# A nanobody against a CheW-like domain

The starting design is a nanobody whose three CDR loops lie against several strands and a short helix of a CheW-like domain-containing protein from Methylophaga sp. All structures and binding effects described here come from computational prediction, not from experiment.

Target: MLFIPSDTSSDAYEAATTLEKAIEQAKPIANNKDWRTSDFQALIFDVQGLKLAIPLHDLNGILTWPEKSLPKIPGKPNWYSGLYSQGHQHTQVIDTGHIVLPSQYQNSKNKSQFIIAIANGKWGLACNKVESVVTLSPDDVRWRQHSGKRPWLAGTVLKQMCSILNIDELIKKF

Starting design: QVQLVETGGGLVQPGGSLRLSCTASGFTASYNIRTWYRQAPGKQRELVAVILITVDITNYTDSVRGRFTISRDNTKNMVYLQMNSLKPEDTAVYYCNVWNTDSWGQGTQVTVSS

The predicted pose of the binder on its target:
């Protein structure tokens, strides 16, 4: 099963590169993310058989799926998996595949085993397997510009052939 | 608040070995990403190694890969850094930290000199 970017034509890429140079000359320096311009760490993980990546700086922790089911919260959408609670930590767990995968993968019955805590532990991404932590340079990623329909898709990690997520954009879907 | 204590530093000759230890208290379950950083005089603090203690997955900066090993003992709430084949460039104060926290210990000095 392969993740296929929806819009990778060479004309669009060249146009984006030309515009990027013009914007770079004019844009203010604020809001430039260090993790895209220098080496950074990324977590590689599996959701329903597909590999995804997030920058480690967005990661707060990795939790083991509890032996019991997560408590359901009445009135929450189907992509809301439940509430993880331990001590003073309360993490709202999201069915990651429902949000980020093509619809043919959104009815998978593969059981999640881990929860990737993000946003200071407020949210957690359900996942099936945690694969590795890798060091990436900016050249290891084909970054997307102006991602339209999938703003949470920051780019493709070339060596691992997987999508790297923009966590700030992803949490807006919640 | 997480409190961190580093031990095990010292003076060694090039090619020698040291094992650093990190004790953490005040830890919560959501703080299960553990790191070692180092800071040489006049330089910024740099990441050396990371361990995801829940899944025992590690990574290293390139300059130490193959020479340093980060590990954990969850029964003692300890994280270690085994440093082998030490070089003068490894001279620094070494700090353990819980990822994405601003809690730092005093560190432990490692000096590699002939």
């Amino acid at each position: 099963m392969l993740f296929i970017p929806s819009d990778t034509s060479s004309d669009a890429y060249e146009a984006a590169t030309t515009l990027e140079k013009a914007i770079e000359q004019a844009k203010p320096i604020a809001n430039n993310k260090d993790w895209r311009t220098s080496d950074f760490q990324a977590l590689i993980f599996d959701v329903q058989g597909l590999k995804l990546a997030i920058p480690l700086h967005d990661l707060n922790g990795i939790l083991t799926w509890p032996e019991k089911s997560l408590p359901k919260i009445p009135g929450k959408p189907n992509w809301y998996s439940g509430l993880y609670s331990q001590g003073h930590q309360h993490t709202q767990v999201i069915d990651t595949g429902h949000i980020v995968l093509p619809s043919q993968y959104q009815n998978s019955k593969n059981k999640s085993q881990f929860i990737i805590a993000i946003a200071n532990g407020k949210w957690g991404l359900a996942c099936n397997k945690v694969e590795s932590v890798v060091t990436l340079s900016p050249d290891d990623v084909r970054w997307r510009q102006h991602s339209g329909k999938r703003p949470w898709l920051a780019g493709t990690v070339l060596k691992q052939m997987c999508s790297i997520l923009n966590i700030d954009e992803l949490i807006k879907k919640f | 608040q997480v409190q961190l204590v580093e031990t095990g530093g010292g003076l060694v000759q090039p090619g020698g070995s040291l094992r650093l230890s990190c004790t953490a208290s005040g830890f919560t379950a959501s703080y299960n990403i553990r790191t070692w950083y180092r800071q040489a005089p006049g330089k910024q603090r740099e990441l050396v190694a990371v361990i995801l203690i829940t899944v025992d997955i590690t990574n290293y900066t390139d300059s130490v890969r193959g020479r340093f090993t980060i590990s954990r003992d969850n029964t003692k709430n300890m994280v270690y850094l085994q440093m082998n084949s030490l070089k003068p460039e490894d001279t620094a104060v070494y700090y353990c930290n819980v990822w994405n926290t601003d809690s730092w210990g005093q560190g432990t000095q490692v000096t590699v000199s002939s």

Numbering is sequential along each chain and follows no antibody scheme. CDR1 sits by target Leu59 to Ile62 and reaches Gln86 and Gln89. CDR2 covers target Ile62 and the strand from Val130 to Thr135, while CDR3 meets the target helix at Leu56 and His57.

## CDR1 and CDR2 around target Ile62

Step 1. The A29V/L52E variant is predicted to engage the target far less strongly than the starting design. Binder Ala29 originally rests on target Gln86, and binder Leu52 on target Val133, but the variant cannot be placed reliably. A carboxylate among nonpolar side chains is a plausible cause.

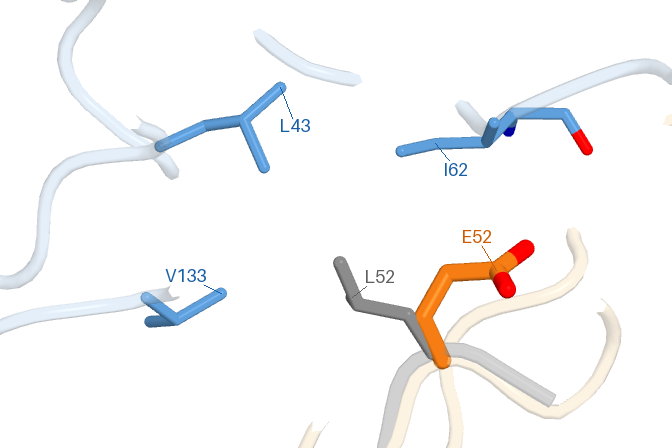
L52E overlaid on the earlier pose near target Leu43, Ile62 and Val133, with the old side chain gray, the new one orange and target residues blue. In every panel, a dashed line is a polar contact in that particular model; some don't hold up in repeat predictions, and the text doesn't count them.

Step 2. Predicted binding after Y31N/T54A is far better, and this becomes the working design. Binder Ala54 keeps threonine's packing against target Ile62 but loses its hydrogen bond to that backbone. Binder Asn31 grazes target Asn60, where tyrosine had no steady partner. Binder Ser30 gains a main-chain hydrogen bond with target Gly61, and binder Thr28 bonds to target Gln89, although binder Asn32 and Trp99 lose some contacts. Smaller side chains may let CDR1 settle better, but neither mutation can be credited alone.

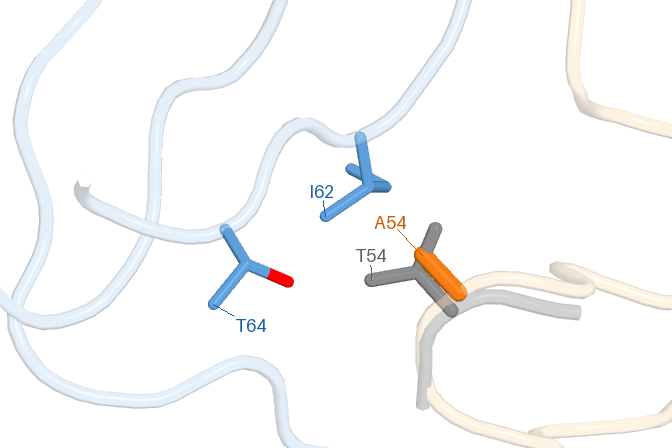
T54A beside target Ile62 and Thr64.

Step 3. What N32I/I33H/L52W/I57F produces is much weaker predicted binding, with no dependable pose. In the working design, binder Asn32 bonds to the target Ile62 backbone, while binder Ile33, Leu52 and Ile57 supply aliphatic packing. Rings at all three packing sites may be too bulky.

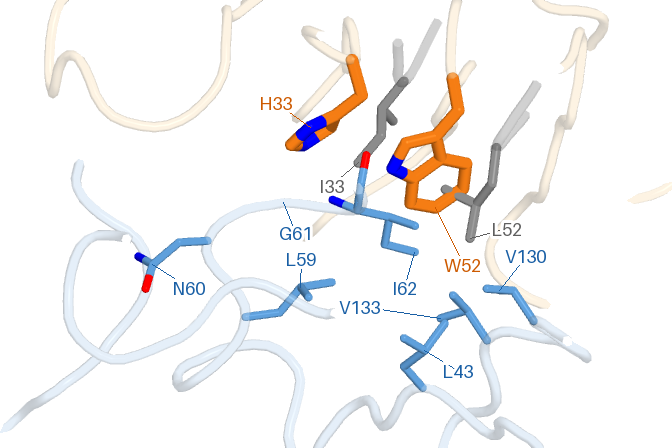
L52W and I33H near target Leu59, Gly61, Ile62 and Val133.

## The target helix and its adjoining loop

Step 4. N32R/W99L is predicted to strengthen binding, and both mutations are carried forward. Binder Leu99 keeps tryptophan's packing on target Leu56, but neither its hydrogen bond there nor its contact with His57. Binder Arg32 gives up the bond to target Ile62 and only brushes Asn60. The nanobody shifts, losing the hydrogen bonds of its Thr28 and Ser30. In exchange, binder Val50 and Asn100 engage target Leu56, and binder Leu52 reaches target Ile62. This reseating may account for the gain.

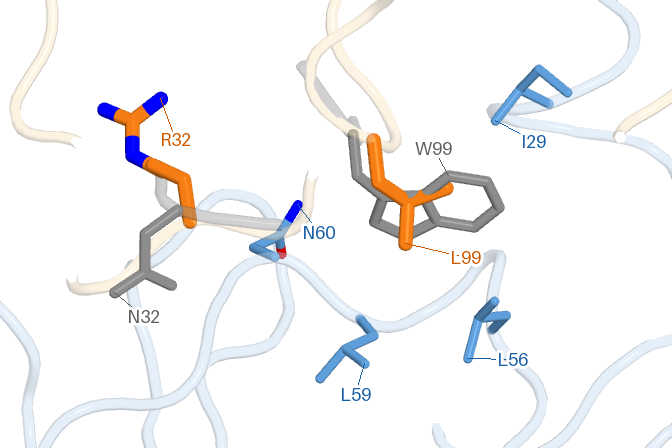
W99L and N32R near target Leu56, Leu59 and Asn60, with the old binder overlaid on the new pose.

Step 5. The I33L/L99V variant is expected to engage the target far less strongly than the working design. Binder Ile33 lies on target Leu59 and Gly61, and binder Leu99 on target Leu56, yet these conservative replacements leave no trustworthy pose. Shape seems to matter beyond hydrophobicity at one or both sites.

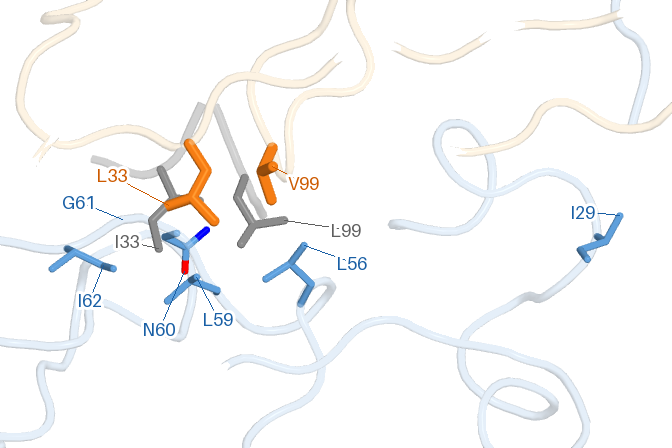
I33L and L99V near target Leu56, Leu59 and Gly61.

Step 6. Modelled binding after I33S/V50S is far worse. The serines only skim the surface around target Gly61 and Leu56, where isoleucine and valine packed. The pose moves, and binder Asn59 loses its bond to target Thr135. Small hydroxyl side chains probably leave this nonpolar patch poorly covered.

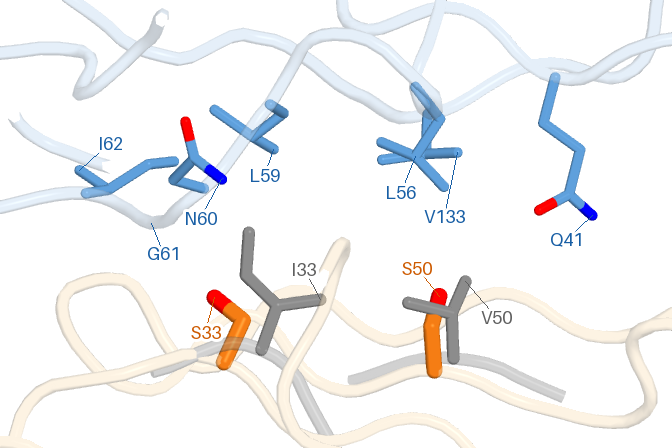
I33S and V50S near target Gln41, Leu56, Leu59 and Gly61.

Step 7. A54F/N100Y produces much weaker computed binding, and the variant's placement is uncertain. Binder Asn100 hydrogen-bonds to the target backbone at Leu56, His57 and Leu59, an arrangement that suits a compact amide and that tyrosine is unlikely to reproduce. Phenylalanine may also crowd target Ile62, where alanine fits.

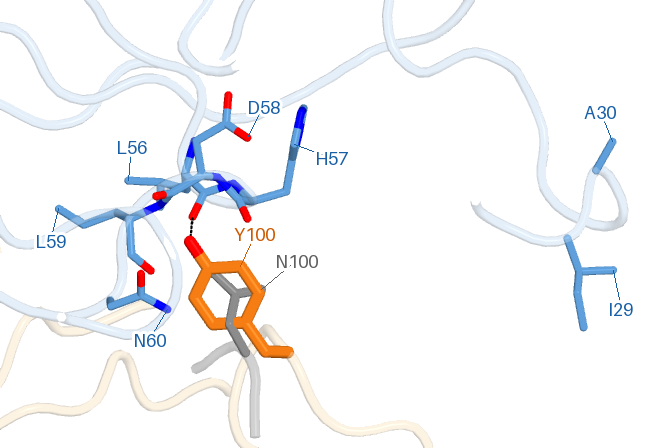
N100Y near target Leu56, His57 and Leu59.

Step 8. I33V/L99F is predicted to weaken binding. Binder Phe99 reaches target His57 as well as Leu56, but the shorter binder Val33 holds target Leu59 without Gly61. As the pose shifts, binder Val50 loses its packing on target Leu56 and binder Asn100 its bond there. These losses apparently outweigh the extra aromatic contact.

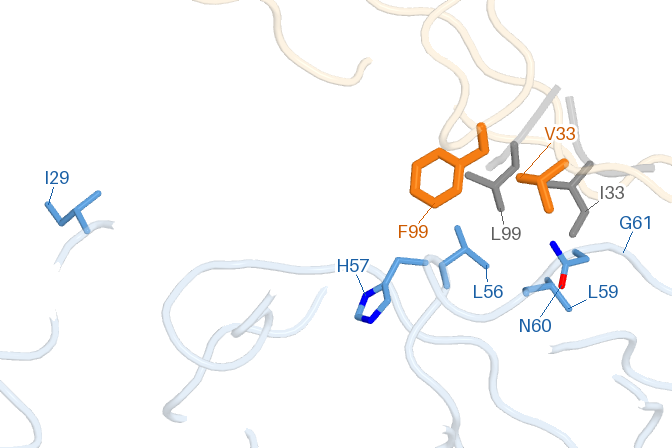
L99F and I33V near target Leu56, His57, Leu59 and Gly61.

## The target strands

Step 9. The I33T/I57L variant is predicted to engage the target far less strongly. Binder Leu57 retains isoleucine's partners, target Val130 and Ser132, whereas binder Thr33 loses target Gly61 and scarcely reaches Leu59. The shifted pose brings binder Leu52 onto target Leu59. The contacts point toward lost nonpolar packing at binder position 33, without clearing I57L.

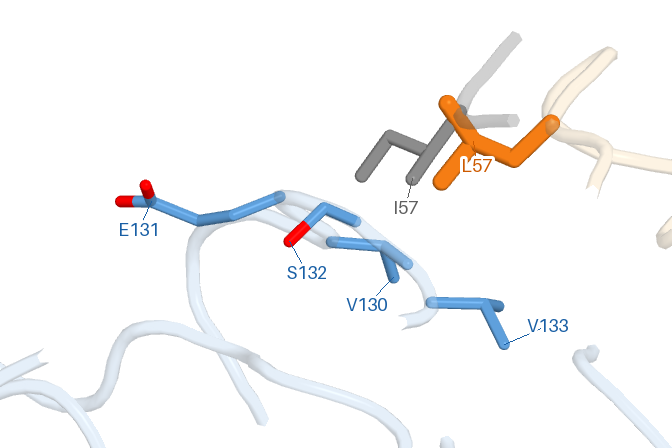
I57L along target Val130 to Val133.

Step 10. Expected binding after N31I/I57E is far worse, and no reliable pose emerges. In the working design, binder Asn31 now shares a main-chain hydrogen bond with target Ile62 and rests on Leu63; a branched isoleucine might disturb that geometry. Glutamate, meanwhile, would put charge against target Val130 and near the acidic Glu131.

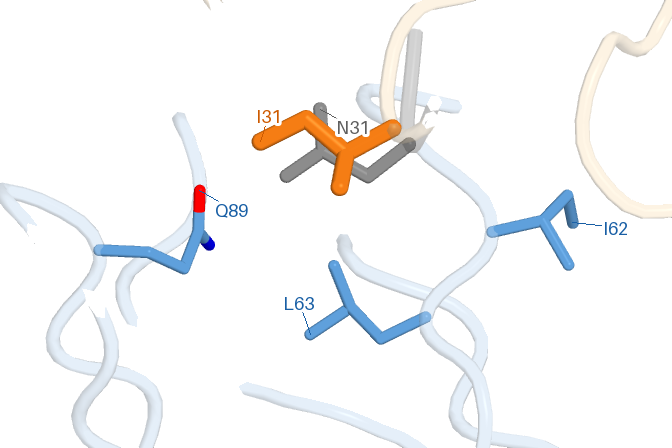
N31I overlaid on the earlier pose near target Ile62, Leu63 and Gln89.

Step 11. What L52M/D102G produces is much weaker predicted binding. Binder Met52 keeps target Val133 but trades Ile62 for Leu43 in an altered pose. Branched leucine may bridge the strands better than flexible methionine. Binder position 102 has no steady contact before or after, though glycine could loosen CDR3.

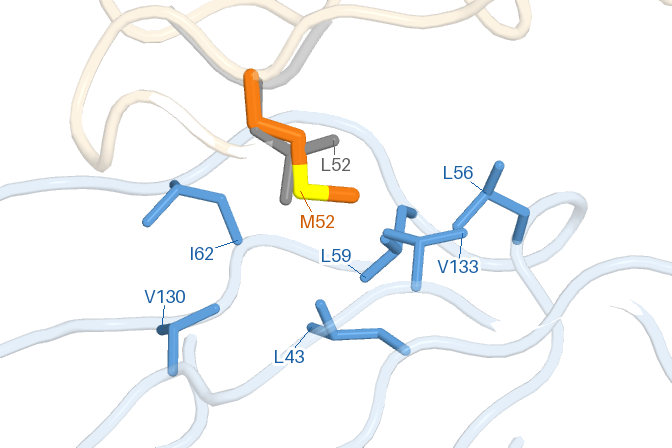
L52M among target Leu43, Ile62 and Val133.

Step 12. A54G/N59R is predicted to weaken binding greatly, leaving the pose unresolved. Binder Asn59 hydrogen-bonds to target Gln41 and Thr135 while lying against Val133, and arginine is probably too long to do the same. Glycine also removes the methyl group facing target Ile62.

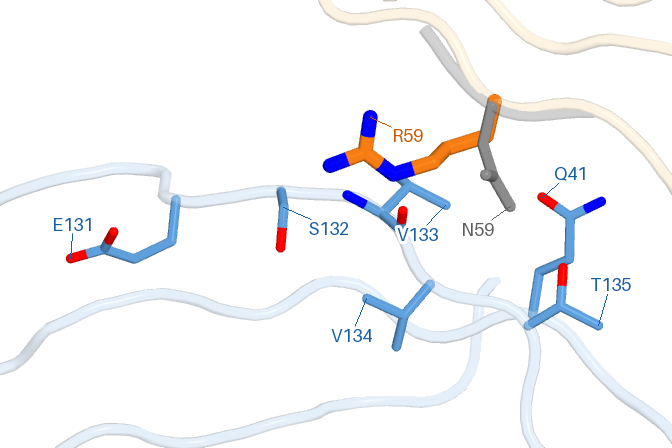
N59R overlaid on the earlier pose near target Gln41, Val133 and Thr135.

Step 13. The V50Q/A54G/V55A/I57L variant is modelled as engaging the target far less strongly, with no credible placement. The original residues cover target Leu56, Ile62, Phe114 and Val130. Trimming two, reshaping one and making another polar plausibly erodes this hydrophobic contact, though the effects cannot be separated.

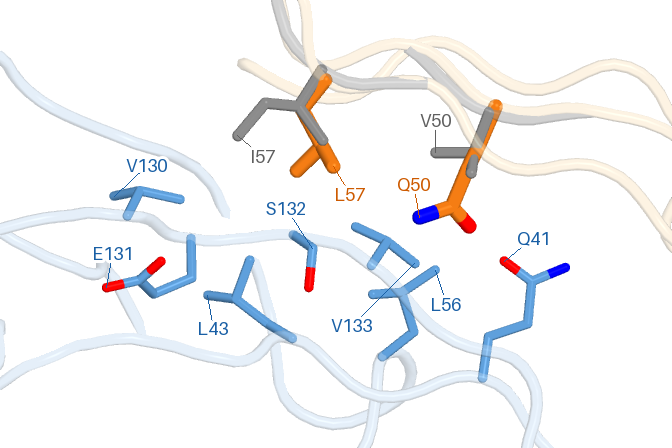
I57L and V50Q overlaid on the earlier pose near target Leu56, Val130 and Ser132.

Step 14. Computed binding after I57T/N59S is far worse. Binder Thr57 loses target Val130 and only grazes Glu131 and Ser132. In the shifted pose, binder Ser59 stays on target Val133 and bonds to its backbone, seemingly a poor exchange for asparagine's bonds to Gln41 and Thr135.

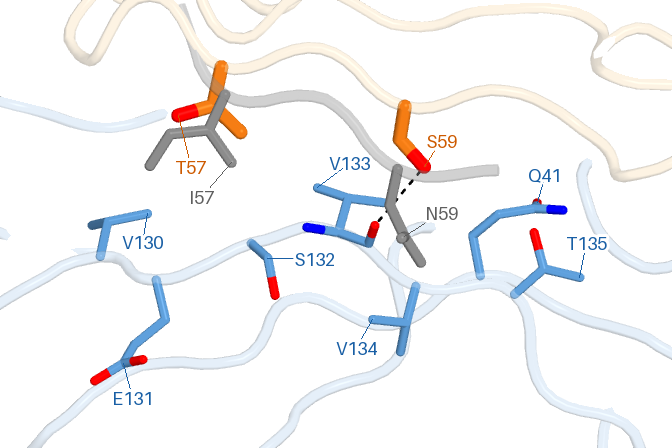
N59S and I57T near target Gln41, Val130, Val133 and Thr135.

## Across the three binder loops

Step 15. F27S/A29I/R34M/D56N produces tighter predicted binding, and all four mutations enter the working design. None of these binder positions touches the target steadily before or after, so contacts do not explain the gain. An indirect effect on loop conformation is possible.

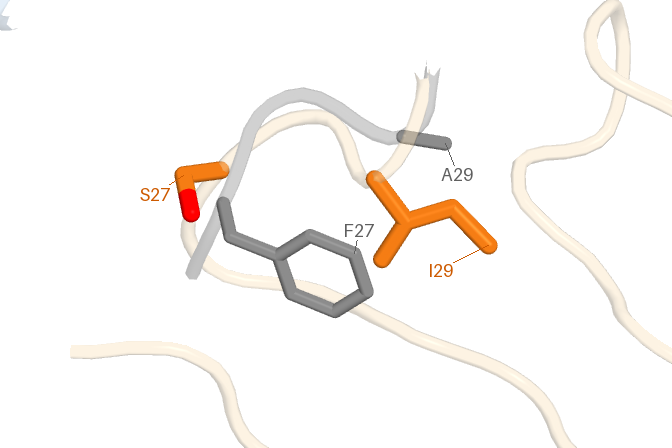
A29I and F27S, with no target residue close enough to be drawn.

Step 16. R32K/I33S/L52Y/I57L is predicted to weaken binding sharply, and the variant has no well-defined pose. Binder Arg32 has little contact to lose. Likelier causes are lost packing on target Leu59 and Gly61, a bulky tyrosine between Ile62 and Val133, or an altered fit at Val130.

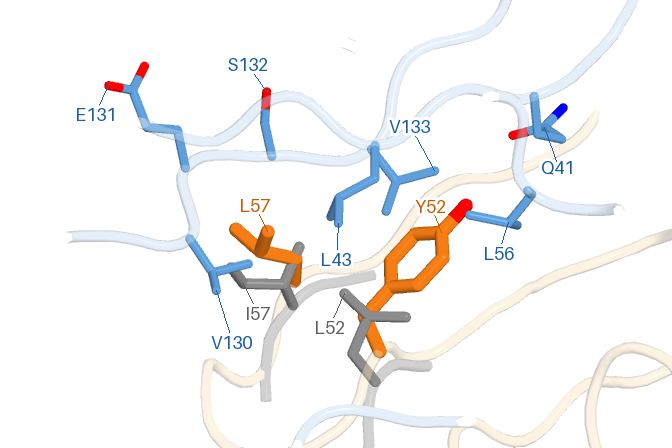
I57L and L52Y overlaid on the earlier pose near target Leu43, Val130 and Val133.

Step 17. The I57V/N100L variant is expected to engage the target less strongly than the working design. Binder Val57 keeps target Ser132 and swaps Val130 for Val133. Binder Leu100 lies against target His57 and Asn60, and binder Ile33 gains target Leu56. This added packing seems not to repay the loss of asparagine's hydrogen bonds to the target backbone.

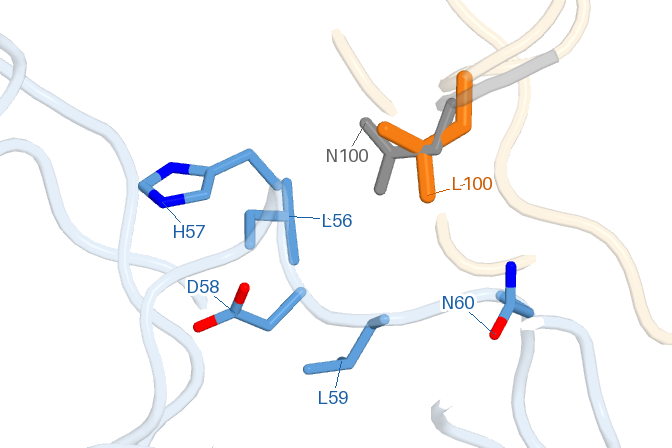
N100L near target Leu56, His57, Leu59 and Asn60.

## The interface as a whole

The best design is that of step 15, carrying F27S/A29I/Y31N/N32R/R34M/T54A/D56N/W99L. It is predicted to bind far better than the starting design, with a confidently modelled interface.

Final design: QVQLVETGGGLVQPGGSLRLSCTASGSTISNRIMTWYRQAPGKQRELVAVILIAVNITNYTDSVRGRFTISRDNTKNMVYLQMNSLKPEDTAVYYCNVLNTDSWGQGTQVTVSS

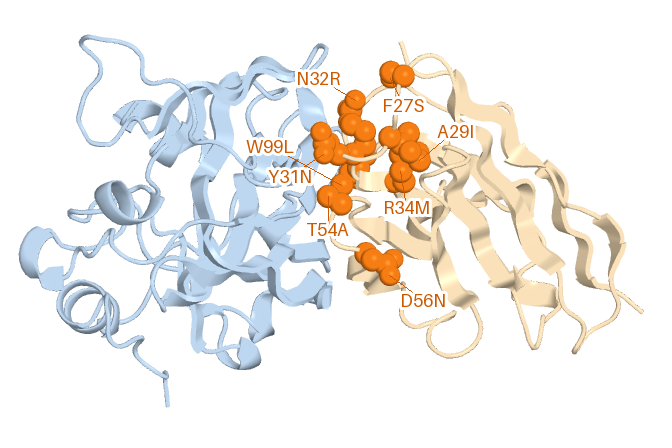
The final complex, with the target pale blue, the binder pale orange and side chains that differ from the start as orange spheres.

Because mutations always come in groups, preferences at single positions are inferences. The predictions favor an aliphatic core: binder Ile33 on target Leu59 and Gly61, binder Val50 and Leu99 on target Leu56, and binder Leu52 between target Ile62 and Val133. Alongside these, a small binder Ala54 suits target Ile62, binder Val55 meets target Phe114, and binder Ile57 covers target Val130 and Ser132.

Around the core, they favor three binder asparagines. Asn31 pairs main chains with target Ile62, Asn59 bridges target Gln41 and Thr135, and Asn100 holds the backbone at the end of the target helix. They disfavor charged, polar or aromatic replacements in the core and the loss of those asparagines. Even swaps among similar aliphatic residues call for caution, since this surface appears to select for shape as well as chemistry.